Interviewer: The target is a MaoC-like domain-containing protein from a Rhodobiaceae bacterium.

Target sequence: MSATPRPIREGDAFDLATHVFTADEIVAFASRFDPQPFHLEDDAARAMHFGRLSASGWHSAALFVRLFSQALAREHVRARLGPWQRIHALRWLKPARLGDAFAFTAKITGLAADRDRVGWQVATVHGEGMNQLGELAFVLNADVLIFNG

Starting binder: NDDDDDIEFSVVEYEVEDGGKKFYVTRIRSEKKARKILQILAKIVLDDPDFTEEDQQEFRRLQSDD

Co-folded model of the target and the binder:
């Protein structure tokens, strides 16, 4: 799909791609950042309420940030992701189990110039992760600095 | 970025049912804690050279309940 370079605008929407959760990546992330049995061992997850090895919710958040940053770099050559300023909503509505596929999307729902930094804008971003069953599984609505220079 | 709770912040723990029991994955209720975690994750996924082992340890601490 061809991208046209232009500044970020309020109302912009991004298809960030679909991610399939593999066992190796689930365990690698959880070992570093969220080492709970149901994120590390399929047998432990099966013995518990999860039914299968499941990714940390923070794994989904990290994927969203990476994919959003990559989309900004591709479609808006001058747009770079800066620090997150405020979280309005963060929701993990469905587990990300081994083999699940999450389709991530982002929408710019607000955009305002930063009063102290030329070339920077505060973007309100609504991010979603939809699983392969069409269920909303992840939400991040937050303010982040974006450079459009 | 000052103290928590001046904006509605919700972290909805997802539920998994096993024999009619419901379980929760996280109970982070503080916007400030969630924002700090997100900043650390951003350092990781954007390959920020300022990421440290102390950031990783802080990430784990911020996810702990009291």
């Amino acid at each position: 799909m061809s991208a046209t370079p232009r500044p970020i605008r309020e109302g912009d929407a991004f298809d960030l791609a679909t991610h399939v959760f593999t066992a190796d990546e689930i365990v690698a992330f959880a070992s570093r950042f969220d080492p709970q049995p149901f994120h590390l061992e399929d047998d432990a997850a099966r013995a518990m309420h999860f039914g299968r090895l499941s990714a940390s919710g923070w794994h989904s958040a990290a994927l969203f940030v990476r994919l959003f940053s990559q989309a900004l770099a591709r479609e808006h050559v001058r747009a770079r992701l800066g620090p997150w300023q405020r979280i309005h909503a963060l929701r993990w509505l469905k587990p990300a189990r081994l083999g699940d596929a999450f389709a991530f999307t982002a929408k710019i729902t607000g955009l305002a110039a930063d009063r102290d930094r030329v070339g920077w804008q505060v973007a309100t971003v609504h991010g979603e992760g939809m699983n392969q069953l069409g269920e909303l599984a992840f939400v991040l609505n937050a303010d982040v600095l974006i450079f459009n220079g | 970025n000052d103290d928590d709770d001046d904006i509605e912040f919700s972290v909805v723990e997802y539920e998994v049912e096993d024999g009619g029991k419901k379980f929760y994955v996280t109970r982070i209720r503080s916007e400030k804690k969630a924002r700090k975690i997100l900043q650390i994750l951003a350092k990781i996924v954007l390959d920020d050279p300022d990421f440290t082992e102390e950031d990783q340890q802080e990430f784990r601490r911020l996810q702990s309940d009291d």

Designer: All structures and binding outcomes here are computed predictions, with nothing measured experimentally.

Interviewer: What happens when the binder takes E31->Q and R35->G?

Designer: Predicted affinity decreases, so the starting design remains the incumbent. From the binder's first helix, E31 and R35 hydrogen-bond to the target backbone at I87 and Q85, respectively. The variant cannot be placed reliably, leaving its contacts unknown. Glycine removes a side chain and may loosen the helix, but either change could be responsible.

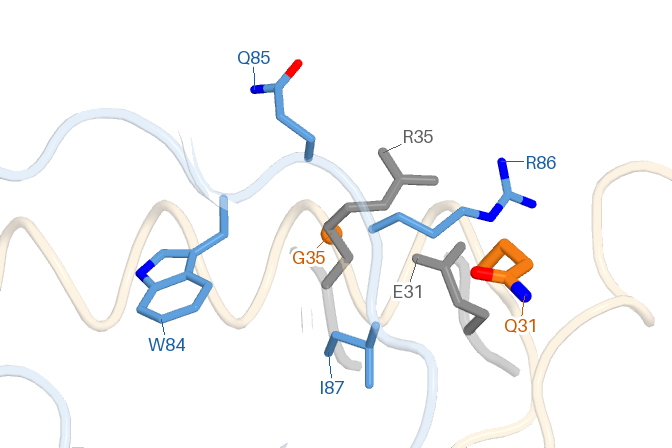
E31->Q and R35->G overlaid on the earlier pose, with old side chains gray, new ones orange and target W84, Q85, R86 and I87 blue. These views use one predicted model apiece and draw its polar contacts as dashes; a bond that most other predictions lack is treated as absent in the text.

Interviewer: How about V11->F, E31->W and R60->L?

Designer: These are expected to reduce affinity. W31 rests against target R86 without glutamate's bond to I87, and L60 trades bonds to the target's S31 and R32 backbone for contact with F33. F11 stays marginal. Binder R35 also loses its backbone bond, so the added hydrophobic surface may not repay the lost polar contacts.

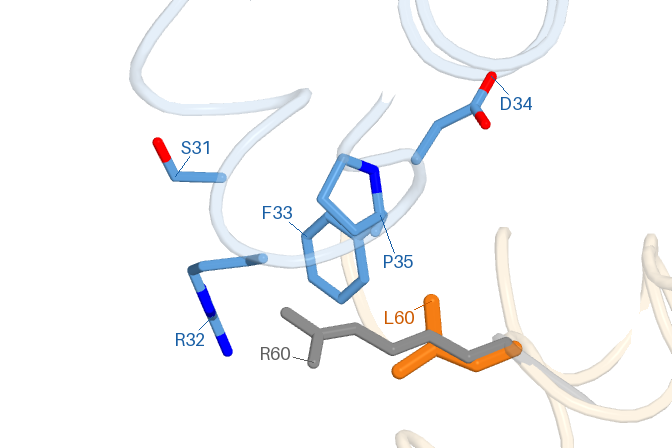
R60->L beside target S31, R32 and F33.

Interviewer: And V16->D, F23->M and E31->R?

Designer: Predicted affinity falls below the incumbent's. R31 loses the bond to target I87 and brings a positive charge near target R86, probably causing repulsion. D16 gives up valine's packing against target H49 and F50, while position 23 loses only a faint contact.

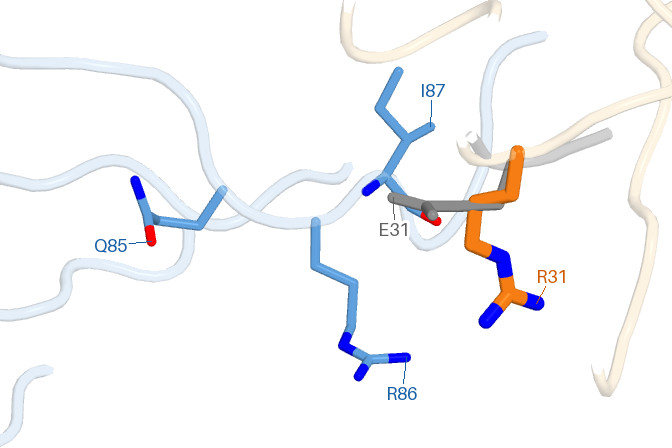
E31->R beside target Q85, R86 and I87.

Interviewer: What comes of D5->I, F9->M, V11->L and Q56->L?

Designer: Predicted affinity increases, making this the incumbent. In the second helix, L56 drops glutamine's hydrogen bonds to target R32 but stays against F33, whose ring suits a nonpolar neighbor. In the binder's loop, M9 meets target L90 and W92 where phenylalanine meets I87 and L90. I5 grazes target R86, and L11 has no lasting contact. The credit belongs to the set.

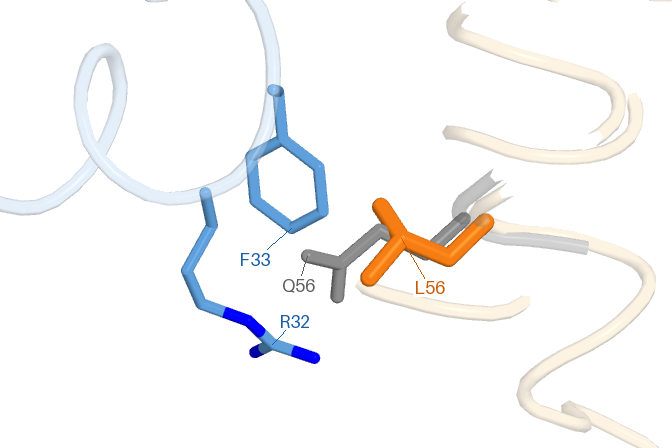
Q56->L beside target R32 and F33.

Interviewer: The next trial combines F23->E, I37->F, L41->I and L56->R. How does it fare?

Designer: It is expected to reduce affinity. R56 replaces packing against target F33 with a positive charge near target R32, a plausible penalty. I41 keeps target W58 but exchanges F29 for A62. F37 still meets that same tryptophan, and position 23 remains off the interface.

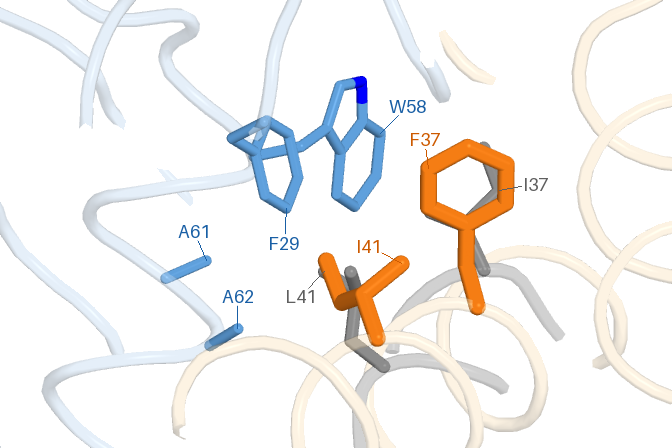
L41->I and I37->F among target F29, W58, A61 and A62.

Interviewer: What about Y24->D with L41->F?

Designer: The pair lowers predicted affinity. F41 reaches target F29, A61 and A62 but loses leucine's contact with W58, suggesting that a rigid ring fits this hydrophobic patch less well. D24 also loses tyrosine's light contacts with target A55 and W92, so the cause is not isolated.

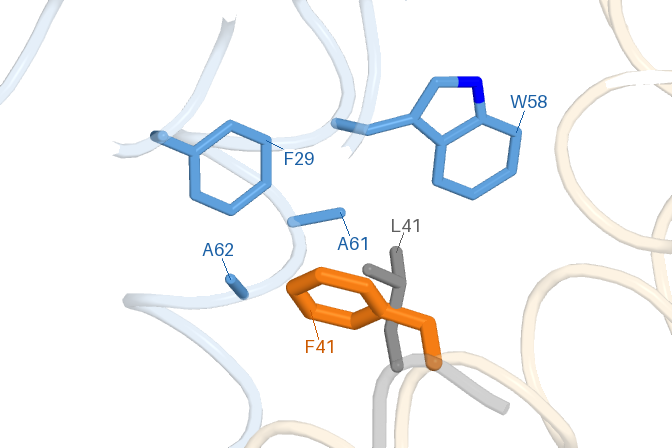
L41->F among target F29, W58, A61 and A62.

Interviewer: Suppose the changes are I7->V, E31->D, R35->A and R60->Y.

Designer: Predicted affinity decreases. D31 forms a salt bridge with target R86, but the shorter acid lacks the backbone bond to I87. A35 likewise loses the bond to target Q85. Y60 preserves a bond to the target's R32 backbone, and position 7 stays peripheral. I infer that reaching the strand's backbone matters more than pairing charges.

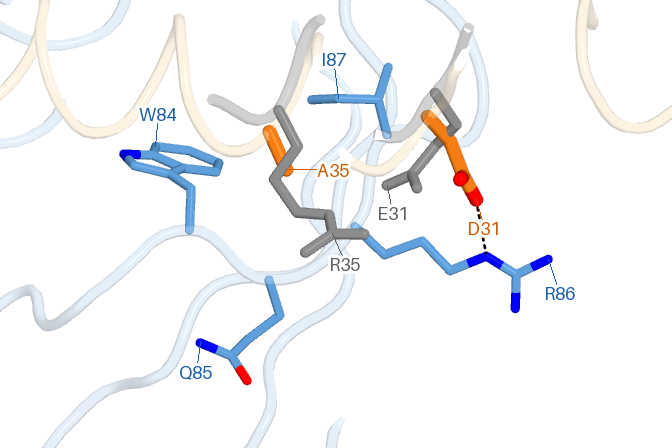
R35->A and E31->D along target W84, Q85, R86 and I87.

Interviewer: What do R35->K and L41->F do together?

Designer: They are expected to reduce affinity sharply. In the incumbent, R35 bonds to target Q85, and L41 lies against target F29 and W58. The variant has no trustworthy placement to compare. Lysine keeps the charge but lacks arginine's broad hydrogen-bonding group, and disturbing both sites may compound the cost.

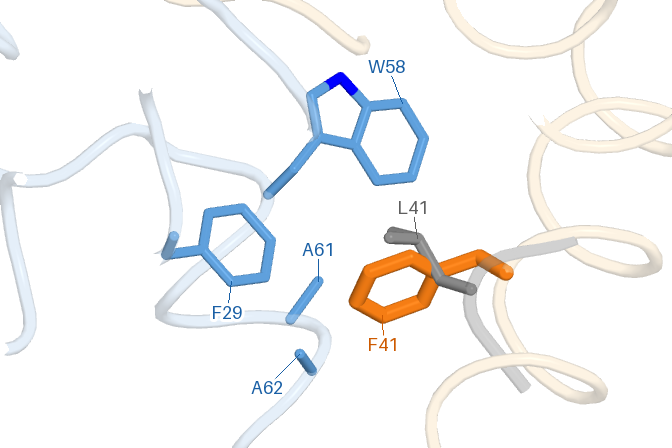
L41->F near target F29, W58, A61 and A62.

Interviewer: And I7->A, M9->L, V12->A and A42->P?

Designer: Predicted affinity goes down. L9 loses target W92, A12 loses target L93, and A7 has no stable partner. P42 packs against target V65, but proline can distort a helix. The binder shifts, gaining some contacts while its L41 leaves target F29 and its V45 leaves target V65. Either thinner loop packing or helix strain could contribute.

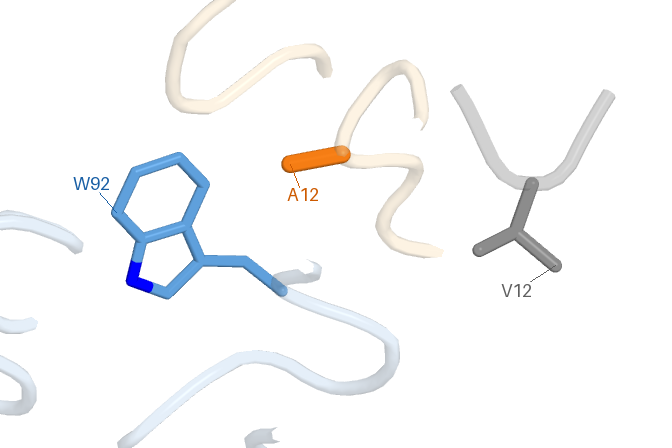
V12->A near target W92, with the old binder overlaid on the new pose.

Interviewer: How does R35->K fare with L38->E?

Designer: There is a large decrease in predicted affinity. Binder L38 normally nestles among target W84, I87 and L140, where burying a carboxylate would probably be costly. Arginine's bond to target Q85 is also at risk. These remain inferences, since the variant's position is uncertain.

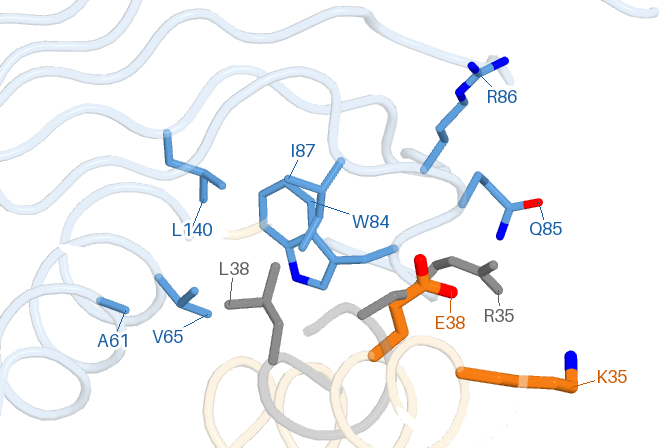
L38->E and R35->K overlaid on the earlier pose, near target W84, Q85, I87 and L140.

Interviewer: What about V12->I and I37->M?

Designer: They are expected to enhance affinity, and both carry forward. M37 keeps the contact with target W58, and its flexibility may suit the ring. I12 leaves target L93 and only brushes F50 and P95. Elsewhere, binder L41 gains target F33, while binder Q63 trades a backbone bond to F33 for packing against target D34. The benefit may be indirect.

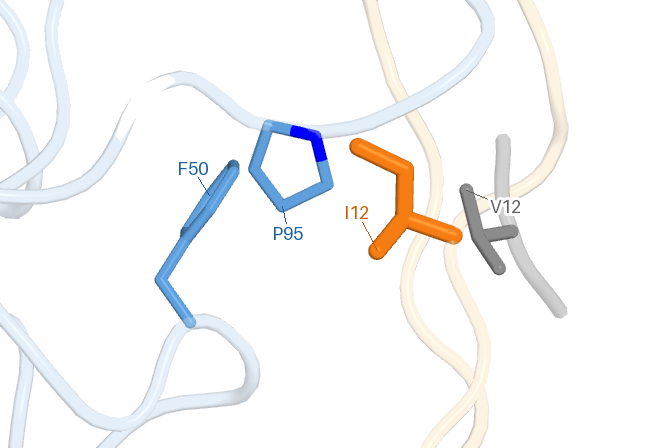
V12->I near target F50 and P95, with the old binder overlaid on the new pose.

Interviewer: Next come E17->D, I28->E, I44->A and Q63->L. What follows?

Designer: Predicted affinity rises, and all four join the incumbent. L63 stays against target D34 without glutamine's hydrogen bond, E28 loses target W58, and D17 stays clear of the target. A44 still touches target F33, which binder F51 now reaches too, perhaps because alanine leaves room. Otherwise the contacts do little to explain the gain.

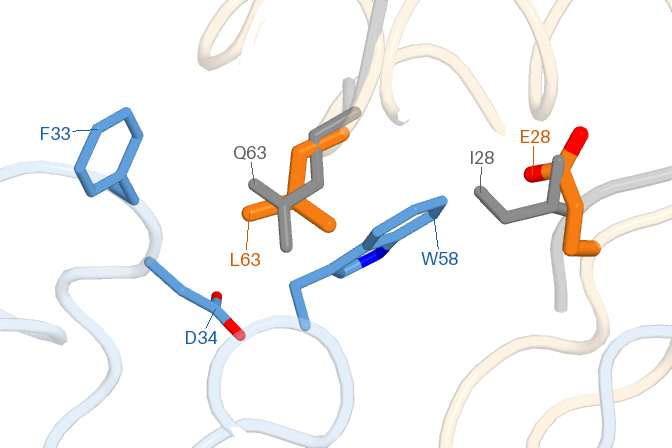
Q63->L and I28->E near target F33, D34 and W58.

Interviewer: What happens with E8->A, S30->K and Q39->N?

Designer: This set is expected to enhance affinity and becomes the incumbent. The binder repositions, and A8 meets target W92, whereas glutamate has no stable partner. The shorter N39 keeps the bond to the target's W84 backbone and packs against W84 instead of P83. Position 30 stays out of contact. Either new contact might help.

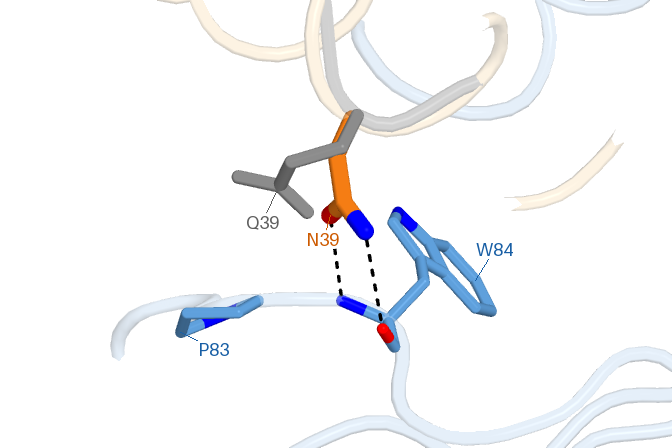
Q39->N beside target P83 and W84.

Interviewer: And D3->W, A8->M, M9->F and L38->V?

Designer: Predicted affinity is about the same, so the incumbent stays. In a shifted pose, W3 gains target W92, K94 and P95, M8 moves from W92 to R91, and F9 skims H88. The smaller V38 retains target W84 and I87 but loses L140. Gains and losses may cancel.

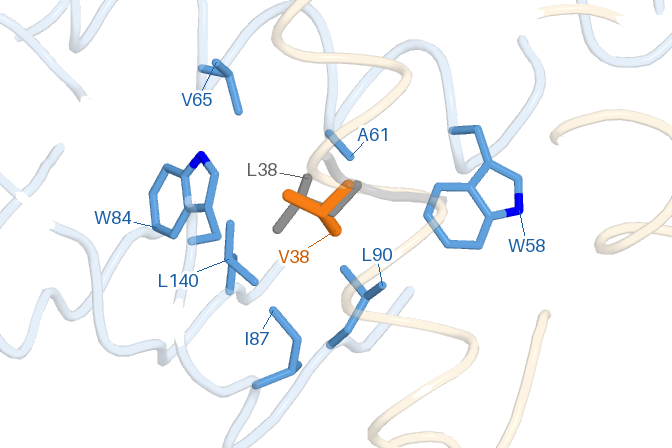
L38->V among target W84, I87, L90 and L140.

Interviewer: How about Y14->F, R27->F and A42->S?

Designer: Expected affinity is essentially unchanged, and none is kept. S42 turns a glancing contact with target W84 into a hydrogen bond, F27 grazes target R86, and position 14 remains unengaged. Binder F51 loses target F33, possibly offsetting the new bond.

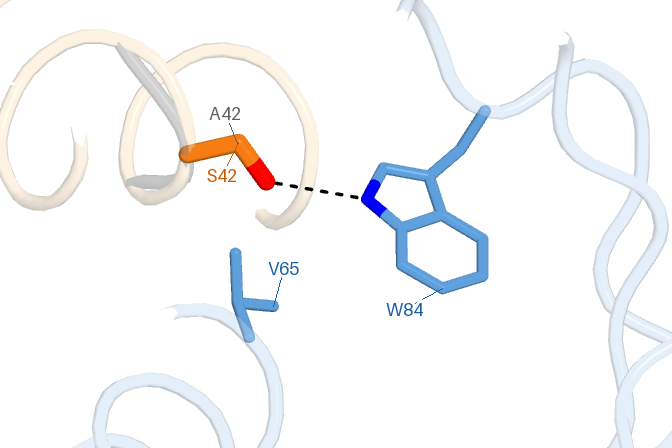
A42->S beside target V65 and W84.

Interviewer: What do V45->L and F51->W bring?

Designer: A decrease in predicted affinity. L45 keeps target A62 but loses V65, and W51 lies against target R32 instead of F33. The binder moves, separating its L41 from target A61 and A62, and its A44 from target F33. The larger side chains may crowd a closely fitting surface.

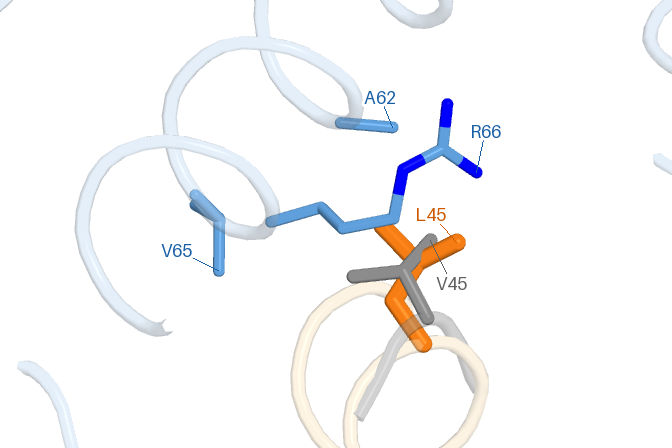
V45->L beside target A62, V65 and R66.

Interviewer: And I5->E, M9->F, L11->N and A34->V?

Designer: Predicted affinity holds roughly level, leaving the incumbent in place. V34 packs against target I87 and L90, which alanine only brushes, but the pose adjusts and binder L38 loses I87. One contact may simply replace another. None of the three changed loop residues engages the target consistently.

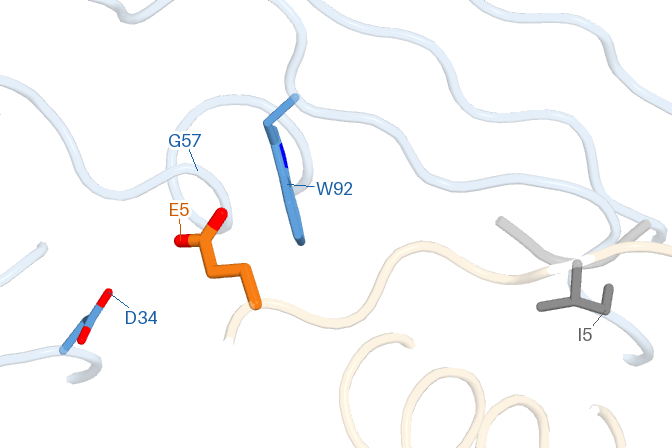
I5->E with target D34, G57 and W92, the old binder overlaid on the new pose.

Interviewer: What about R35->Q with L41->W?

Designer: Predicted affinity drops steeply. Q35 bonds to the target backbone at W84 and Q85 but loses arginine's packing against W84 and I87. W41 retains target F33, W58 and A62 while losing F29 and A61. Binder L38, A44 and V45 each shed a contact as the pose moves, suggesting that tryptophan's bulk displaces the helix, though Q35 may share responsibility.

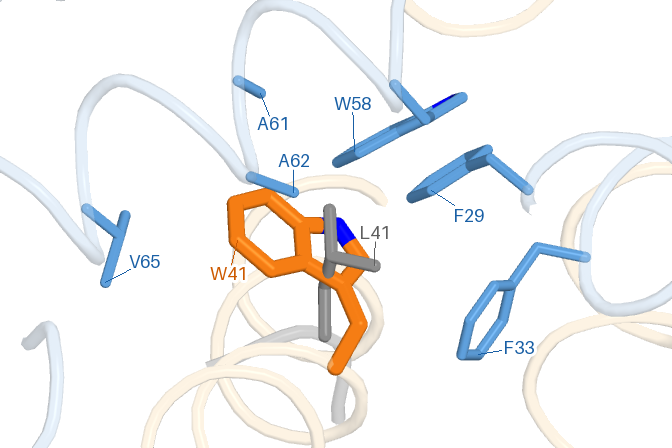
L41->W among target F29, F33, W58, A61 and A62.

Interviewer: Which design is best overall?

Designer: The incumbent formed by adding E8->A, S30->K and Q39->N. It also carries D5->I, F9->M, V11->L, V12->I, E17->D, I28->E, I37->M, I44->A, Q56->L and Q63->L. Its predicted affinity is far above the starting design's, and its interface is modelled with confidence.

Final binder: NDDDIDIAMSLIEYEVDDGGKKFYVTRERKEKKARKMLNILAKAVLDDPDFTEEDLQEFRRLLSDD

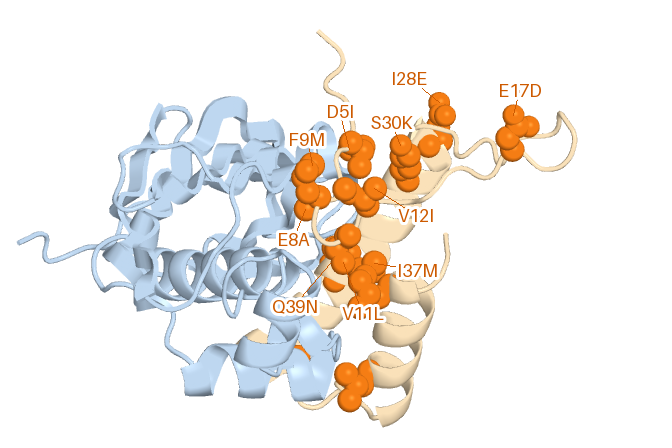
The final complex, with the target pale blue, the binder pale orange and side chains that differ from the start as orange spheres.

Interviewer: What does this target want from a binder?

Designer: The predictions favor a helix with polar side chains that reach the target's backbone: binder E31 to I87, R35 to Q85 and N39 to W84. Beside them, they favor moderately sized hydrophobic residues. Binder L38 fits against target W84, I87 and L140, binder L41 against target F29, F33, W58, A61 and A62, and binder V45 against target A62 and V65.

They also favor nonpolar cover for the target's aromatic rings, with binder M37 and F59 on W58, binder A44, F51, L56 and F59 on F33, and binder A8 on W92. Binder R60 adds bonds to the target backbone at S31 and R32.

The predictions disfavor arginine at binder positions 31 and 56, near the target's own arginines, along with charge at 38, proline at 42 and extra bulk at 41, 45 or 51. Every trial replacing binder E31, R35 or L41 lowers predicted affinity, so those are the first to preserve, although each of these preferences is inferred from changes made in combination.